Antibody substitutions against a tetratricopeptide repeat protein

The starting design is an antibody Fv set against a largely helical face of a tetratricopeptide repeat protein from TACK group archaea. Modelled structures underlie everything here, so binding effects are computed rather than measured.

Target: MSLPEIVSLINRGEYGTAINIMEKIVKDKSKPVKERLDYCVWIAECYKKMNDLKSGGDWYLEAVKIVLSQDIDLRLKAKQALPYCEKALENYREGGDALDVMEAVKLKQRLQELSK

Starting design: VH: DVQLQESGPSLVKPSQTLSLTCSVTGDSITSQVWSWIRKFPGNRLEYMGYVDNRGNSYYNPSLKSRISITRDTSKNQYYLDLNSVTTEDTATYYCANNDLDYWGQGTLVTVSA VL: DIVLTQSPATLSVTPGNSVSLSCRASQSLLKVVHWYQQKSHESPRLLIKATSERVSGIPSRFSGSGSGTDFTLSINSVETEDFGMYFCQQNIFTPYTFGGGTKLEIK

Predicted structure:
């Protein structure tokens, strides 16, 4: 399925179908990391449109996981991961539970320390 | 094949409600998400909001307290109501599907004392 | 809100020459920026979806590129019918936003 077809699904409110397609791309480790991260963001934004902010937060944390899985300098990947962690926290504060918020806060603090 | 046409007043006084109708032919109103866009003098476009295939609406936060987008499935129409207008609401108003690939012809609405 | 900054505001070109129109986003948009043409007294017309996919019926002299925050619409060998307004648009983040437009005019 092409990128324009995914855009059309989202614009027509067919979020579940669009998410399923994008999830397969995120899970395909042969794809560039940047592409997999971009689709994590788009999946999270689809869940936001569905008012499922817990799932949105979970997908921002999947982006953090992908960033940290790279074989690059720890300080650099901690810096790269911080924006995704902040978005996860934002989503969890709006629609997650207290455990989600606490875990995201702890992760954010750790990433801030490592990015120094 | 899908056609959209705006209708409504061309002149509205400040503080009144601007009310427009979009008539859709060639498709059912329940088959897509339908939106309103406006173009100000000076060529700035603003996405105003939509009504979805279940009848739920989204509004641009810049308009949230003043805007309502609704539909009537029996007439195959959807509507824009913009309350408490000022001269800054003078614009050409377009209805469109939410993919923004089918547009009405646009209707100029002037807000003037 | 995502701000899309188009430059230049006005671009004067002699027919037959090539031009590039810029759209810069306030944050990364993946590869999902759309391009519209609007001529005088007409509705906007979608030219390019998702940065680079020409819509059916759009001449091949139109092409798009970019990713992240920087996107470009290119018109090779501008024709007289191409003069008008050009807008970029994003639909990843709500609210959807348009760029301020570039006016393409005859030099």
């Amino acid at each position: 399925m092409s990128l324009p077809e995914i855009v059309s699904l989202i614009n027509r409110g067919e979020y579940g179908t669009a998410i399923n397609i994008m999830e397969k791309i995120v899970k395909d480790k042969s794809k560039p990391v940047k592409e997999r991260l971009d689709y994590c963001v788009w999946i999270a934004e689809c869940y936001k449109k569905m008012n499922d902010l817990k799932s949105g937060g979970d997908w921002y944390l999947e982006a953090v996981k992908i960033v940290l899985s790279q074989d690059i300098d720890l300080r650099l990947k901690a810096k790269q991961a911080l924006p995704y962690c902040e978005k996860a926290l934002e989503n969890y504060r709006e629609g997650g539970d207290a455990l989600d918020v606490m875990e995201a806060v702890k992760l954010k603090q750790r990433l801030q320390e490592l990015s120094k | 094949d899908v056609q959209l046409q705006e209708s409504g007043p061309s002149l509205v006084k400040p503080s009144q409600t601007l009310s427009l109708t979009c008539s859709v032919t060639g498709d059912s109103i329940t088959s897509q998400v339908w939106s309103w866009i406006r173009k100000f003098p000076g060529n700035r476009l603003e996405y105003m909001g939509y009504v979805d295939n279940r009848g739920n609406s989204y509004y641009n936060p810049s308009l949230k307290s003043r805007i309502s987008i609704t539909r009537d499935t029996s007439k195959n129409q959807y509507y824009l109501d913009l309350n408490s207008v000022t001269t800054e609401d003078t614009a050409t108003y377009y209805c469109a599907n939410n993919d923004l690939d089918y547009w009405g012809q646009g209707t100029l609405v002037t807000v003037s004392a | 809100d995502i701000v899309l900054t188009q430059s230049p505001a006005t671009l004067s070109v002699t027919p037959g020459n090539s031009v590039s129109l810029s759209c810069r986003a306030s944050q990364s948009l993946l590869k999902v920026v759309h391009w519209y043409q609007q001529k005088s007294h007409e509705s906007p017309r979608l030219l390019i979806k998702a940065t680079s996919e020409r819509v059916s019926g759009i001449p091949s002299r139109f092409s798009g590129s970019g990713s992240g925050t920087d996107f470009t619409l290119s018109i090779n060998s501008v024709e007289t019918e191409d003069f008008g307004m050009y807008f970029c648009q994003q639909n990843i983040f709500t609210p959807y936003t348009f760029g301020g437009g570039t006016k393409l005019e005859i030099k």

The light chain covers target L3, P4, V7 and W42, while heavy CDR3 and light CDR3 converge on target N11. Antibody residues are marked heavy or light and numbered sequentially along each chain; all others are the target's. Each step modifies the template, the best design so far.

Step 1. Q: Light Y96 hydrogen-bonds to N11. Does Y96V hurt or help predicted binding? A: It hurts, and no reliable pose emerges. Valine is short and lacks a hydroxyl, so it probably cannot replace that bond.

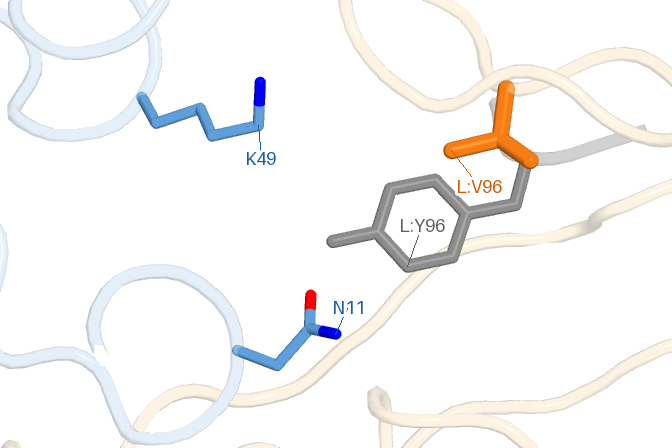
Light Y96V near target N11 and K49, with the old side chain gray, the new orange and target residues blue. Here and below, any dashes link polar atoms that lie close in one sampled model; the text counts only contacts that most of the models share.

Step 2. Q: Light I92 packs against W42, and its backbone bonds to K49. My budget covers only predicted improvements; does I92N qualify? A: It doesn't; computed binding falls sharply and the pose is uncertain. A polar amide likely suits this hydrophobic spot poorly.

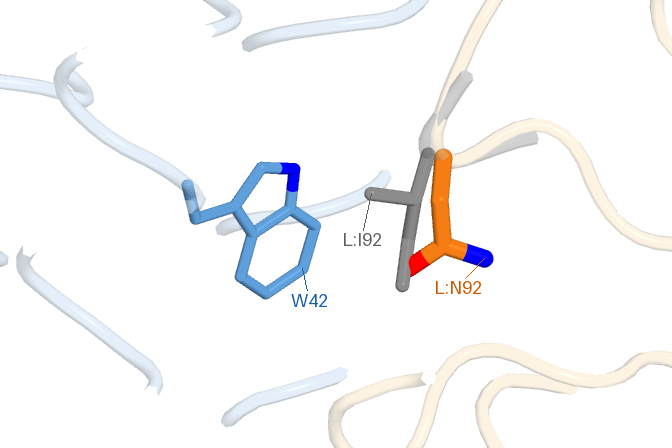
Light I92N beside target W42, with the variant overlaid on the earlier pose.

Step 3. Q: Can you tell me whether light I92P, replacing that same isoleucine against W42, improves or worsens predicted binding? A: It improves it and becomes the template. Proline touches V7, I10 and W42, although the K49 bond and light A50's contact with L3 disappear. Its nonpolar ring plausibly fits the patch better and may stiffen the loop.

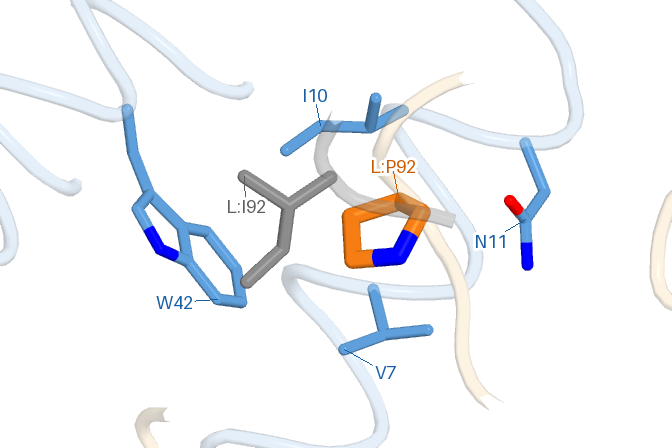
Light I92P among target V7, I10, N11 and W42.

Step 4. Q: Light S28 grazes K34, and light T94 now hydrogen-bonds to K49. Is predicted binding enhanced by S28G+T94V? A: No, diminished. Glycine makes no lasting contact, valine only brushes K49, and heavy Y50 and N98 lose their bonds to Y15 and N11. Losing threonine's hydroxyl may contribute, but neither substitution is tested alone.

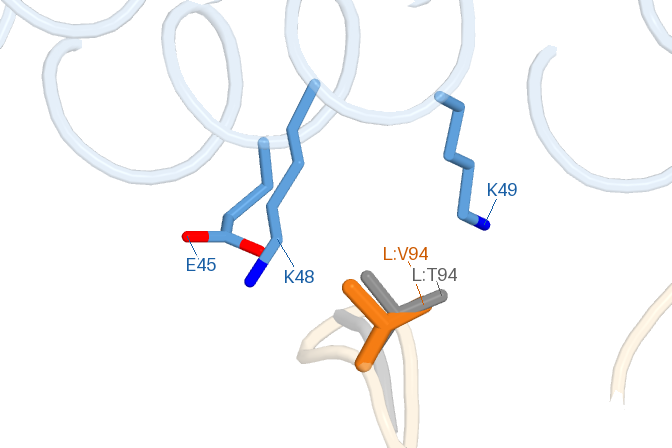
Light T94V near target E45, K48 and K49, with the old binder overlaid on the new pose.

Step 5. Q: Light V32 rests on L3 and W42, and light H34 skims V7. How does V32H+H34Q affect modelled recognition? A: Recognition suffers badly, leaving no dependable pose. A larger, more polar residue at light 32 may disrupt the hydrophobic packing, though H34Q could also be responsible.

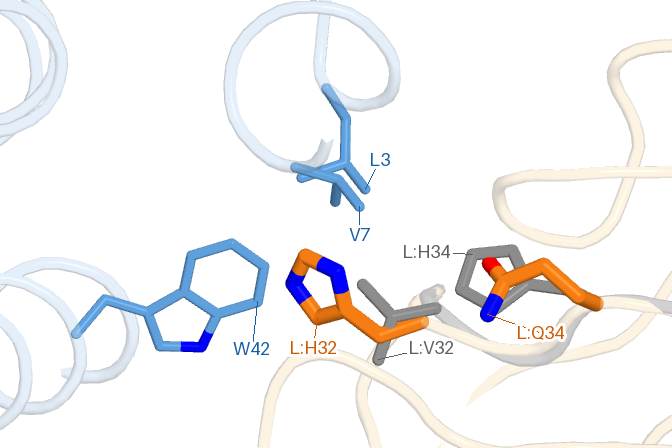
Light V32H+H34Q near target L3, V7 and W42, with the variant overlaid on the earlier pose.

Step 6. Q: Heavy D99 bonds to S8 and N11; light F93 lies against W42 and E45. Plainly, does heavy D99E + light F93L help or harm predicted binding? A: It helps greatly and becomes the template. Glutamate keeps the S8 bond, loses the N11 bond and reaches R12, while leucine retains W42. Heavy N53 gains a bond to R12's backbone, heavy R54 meets Y15, and light L30 adds L3. A longer acid near R12 may be favorable, but the credit belongs to the pair.

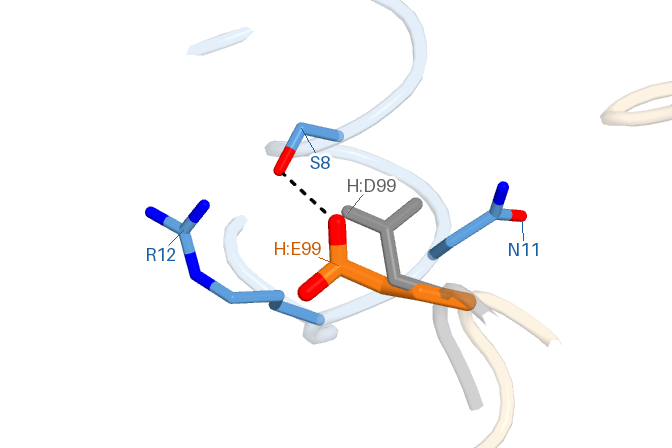
Heavy D99E beside target S8, N11 and R12.

Step 7. Q: Light K31 makes only glancing contact with L3. Does K31L hurt or help predicted binding? A: It hurts. Leucine reaches W42, and other contacts form with V7 and K34, but light V32 loses W42, light E53 loses P4 and heavy R54 loses Y15. The new packing seems to displace more useful contacts.

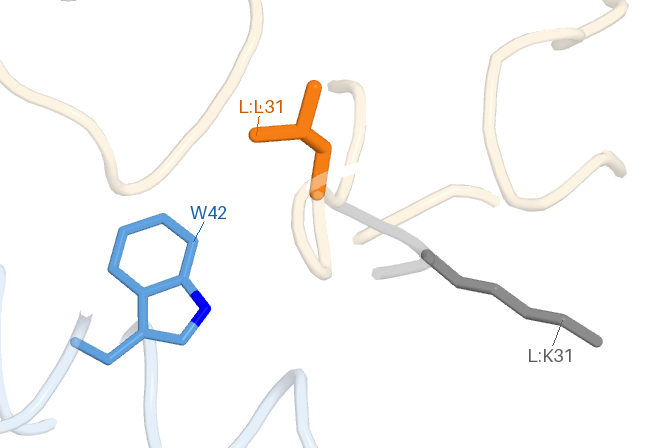
Light K31L beside target W42, with the old binder overlaid on the new pose.

Step 8. Q: Light L30 nestles among L3, D38, Y39 and W42, while light K31 grazes L3. Does L30R+K31R qualify as a predicted improvement? A: No; computed binding drops steeply, without a trustworthy pose. Despite the nearby acid D38, this site may need leucine's nonpolar shape, though K31R's share is unknown.

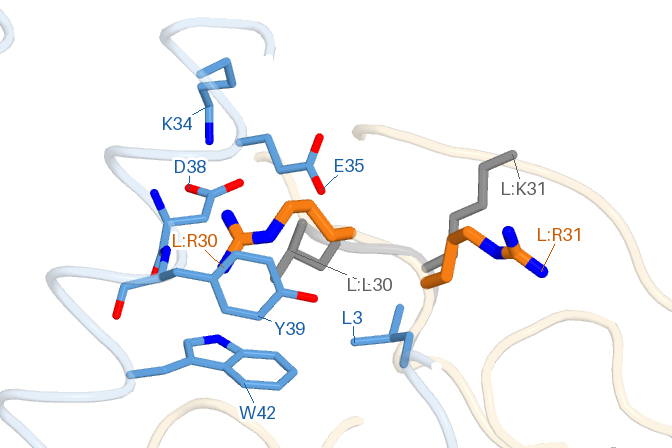
Light L30R+K31R near target L3, D38, Y39 and W42, with the variant overlaid on the earlier pose.

Step 9. Q: Heavy R54 leans on Y15, and heavy N98 bonds to N11's backbone. Does R54Q+N98G improve or worsen predicted binding? A: Neither; it looks neutral, so the template stays. Both interactions fade, and light P92 loses V7. New bonds from heavy Y50 to K49 and heavy D52 to Y15 may compensate.

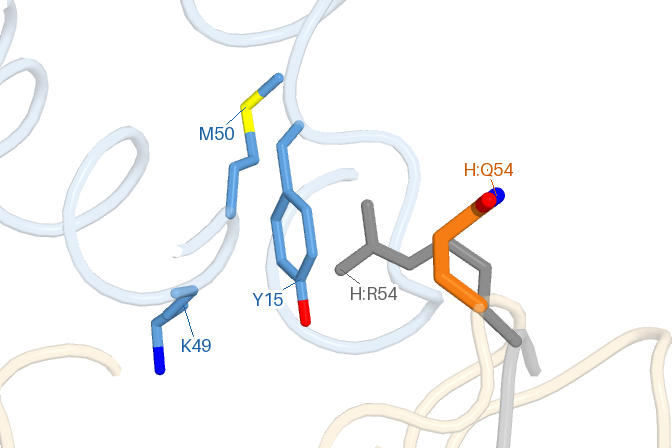
Heavy R54Q near target Y15, K49 and M50.

Step 10. Q: Light K49, a framework residue, has no consistent target contact in the template. Is predicted binding enhanced by K49L? A: No, essentially unaltered, and it is not kept. Leucine just brushes P4, heavy E99 gains N11 and light P92 loses V7. The position is probably too peripheral to matter much.

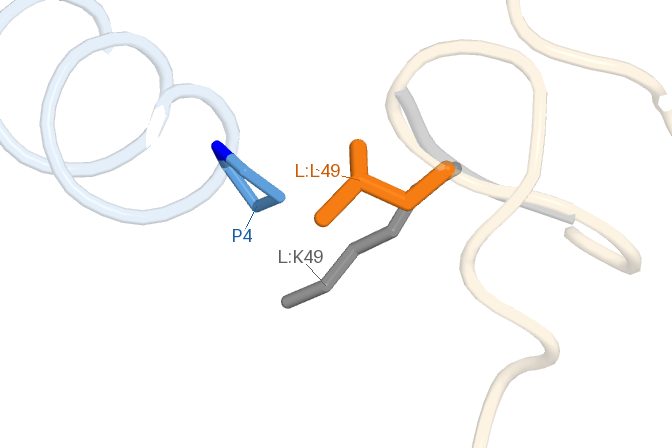
Light K49L beside target P4.

Step 11. Q: Light L30 and V32 both pack against L3 and W42, with L30 also meeting D38 and Y39. What does L30I+V32F do to modelled recognition? A: Recognition suffers severely, and placement becomes uncertain. Both replacements are hydrophobic, suggesting that shape matters too: isoleucine branches earlier and phenylalanine is much bulkier. Either could be responsible.

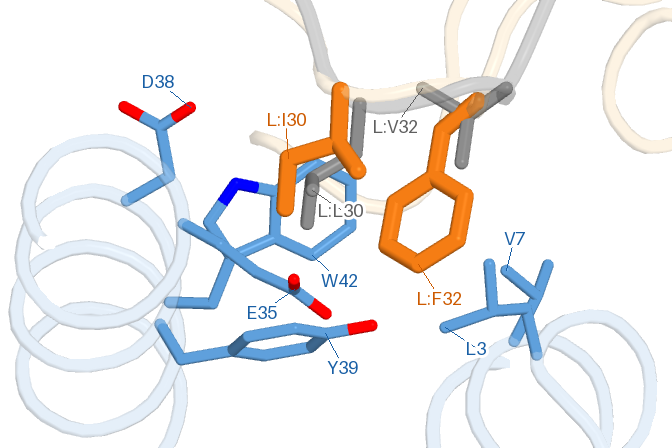
Light L30I+V32F near target L3, V7, D38, Y39 and W42.

Step 12. Q: Heavy Y50 hydrogen-bonds to Y15, while heavy N56 has no regular partner. Does Y50F+N56R help or harm predicted binding? A: It helps and becomes the template. Phenylalanine packs against K49, arginine reaches M50, and light T94 bonds to E45 through backbone and side chain. The Y15 bond goes, as does heavy R54's contact there. Packing along K49 and M50 may outweigh those losses, with the two contributions unresolved.

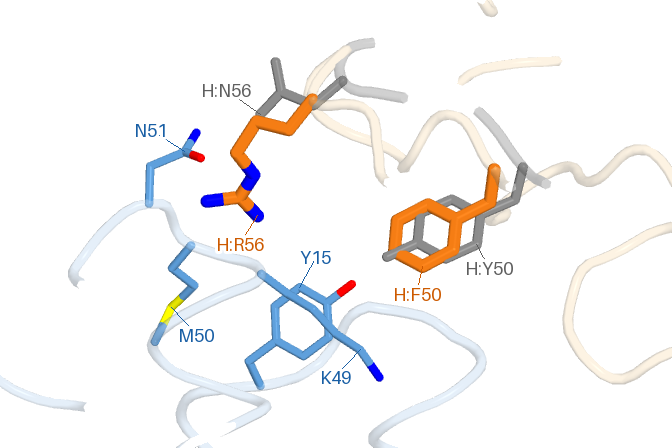
Heavy Y50F+N56R near target Y15, K49, M50 and N51.

Step 13. Q: Light L30 contacts L3, D38, Y39 and W42, and light T94 bonds to E45. Does L30T+T94R hurt or help predicted binding? A: It hurts greatly, and no convincing pose results. Threonine may underfill leucine's site, or arginine may be too long to preserve the E45 bonds despite its complementary charge.

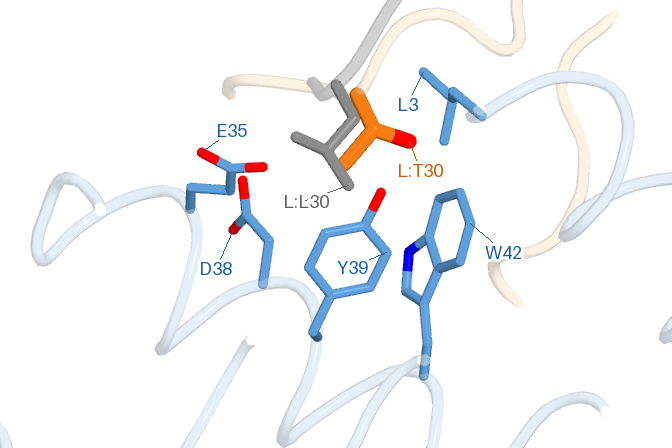
Light L30T near target L3, D38, Y39 and W42, with the variant overlaid on the earlier pose.

Step 14. Q: Heavy F50 sits against K49, and heavy D52 lightly touches Y15 and K49. Does F50W+D52A earn a place as a predicted improvement? A: It doesn't; computed binding declines. Tryptophan still meets K49 and light P92 gains a backbone bond there, but alanine has no stable contact. Heavy R56 loses M50, heavy N53 its R12 bond, and light T94 its backbone bond to E45. The larger ring or missing acid may shift the loop.

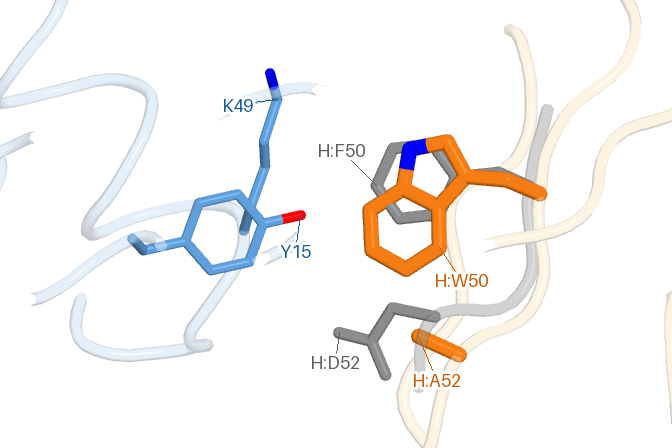
Heavy F50W+D52A near target Y15 and K49.

Step 15. Q: Heavy D52 skims Y15 and K49; light A50 rests on P4. Does heavy D52E + light A50L improve or worsen predicted binding? A: Neither, so the template stands. Heavy E52 finds no steady partner, leucine covers P4 and V7, and heavy E99 forms a salt bridge with R12. Lost bonds from heavy N53 to R12 and light T94 to E45 appear to offset the gains.

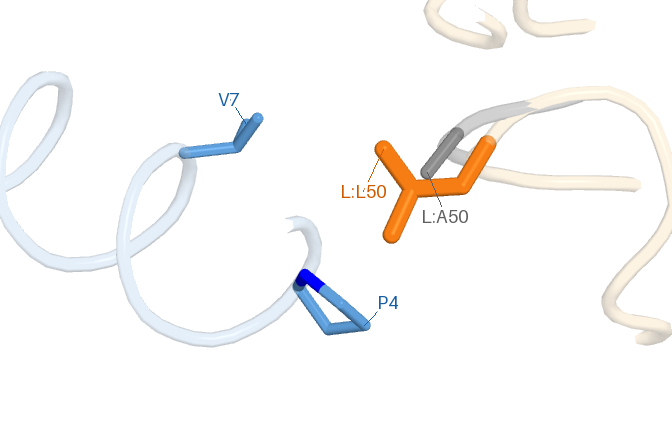
Light A50L beside target P4 and V7.

The best design comes from step 12 and carries heavy Y50F+N56R+D99E and light I92P+F93L. It is predicted to bind far better than the starting design, with a confidently modelled interface.

Final design: VH: DVQLQESGPSLVKPSQTLSLTCSVTGDSITSQVWSWIRKFPGNRLEYMGFVDNRGRSYYNPSLKSRISITRDTSKNQYYLDLNSVTTEDTATYYCANNELDYWGQGTLVTVSA VL: DIVLTQSPATLSVTPGNSVSLSCRASQSLLKVVHWYQQKSHESPRLLIKATSERVSGIPSRFSGSGSGTDFTLSINSVETEDFGMYFCQQNPLTPYTFGGGTKLEIK

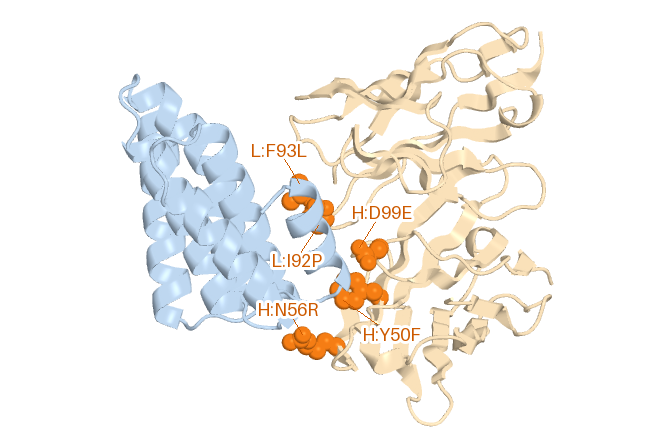
The final complex, with the target pale blue, the binder pale orange and side chains that differ from the start as orange spheres.

What does this target want? The predictions favor closely fitted nonpolar side chains over L3, V7, I10 and W42: leucine at light 30, valine at 32, proline at 92 and leucine at 93. Around S8, N11 and R12 they favor hydrogen-bonding partners, supplied by light N91 and Y96 and heavy N53, N98 and E99, although N98 can be replaced in one pairing without predicted loss. Alongside, heavy F50 and R56 pack against K49 and M50, light T94's hydroxyl engages E45, and heavy K64 pairs with E94.

The predictions disfavor asparagine at light 92, leucine at light 31 and valine at light 96. Every variant altering light 30, 32 or 94 also fares worse, though always with a second substitution present. Added hydrophobic contact is not enough when it unsettles the existing fit.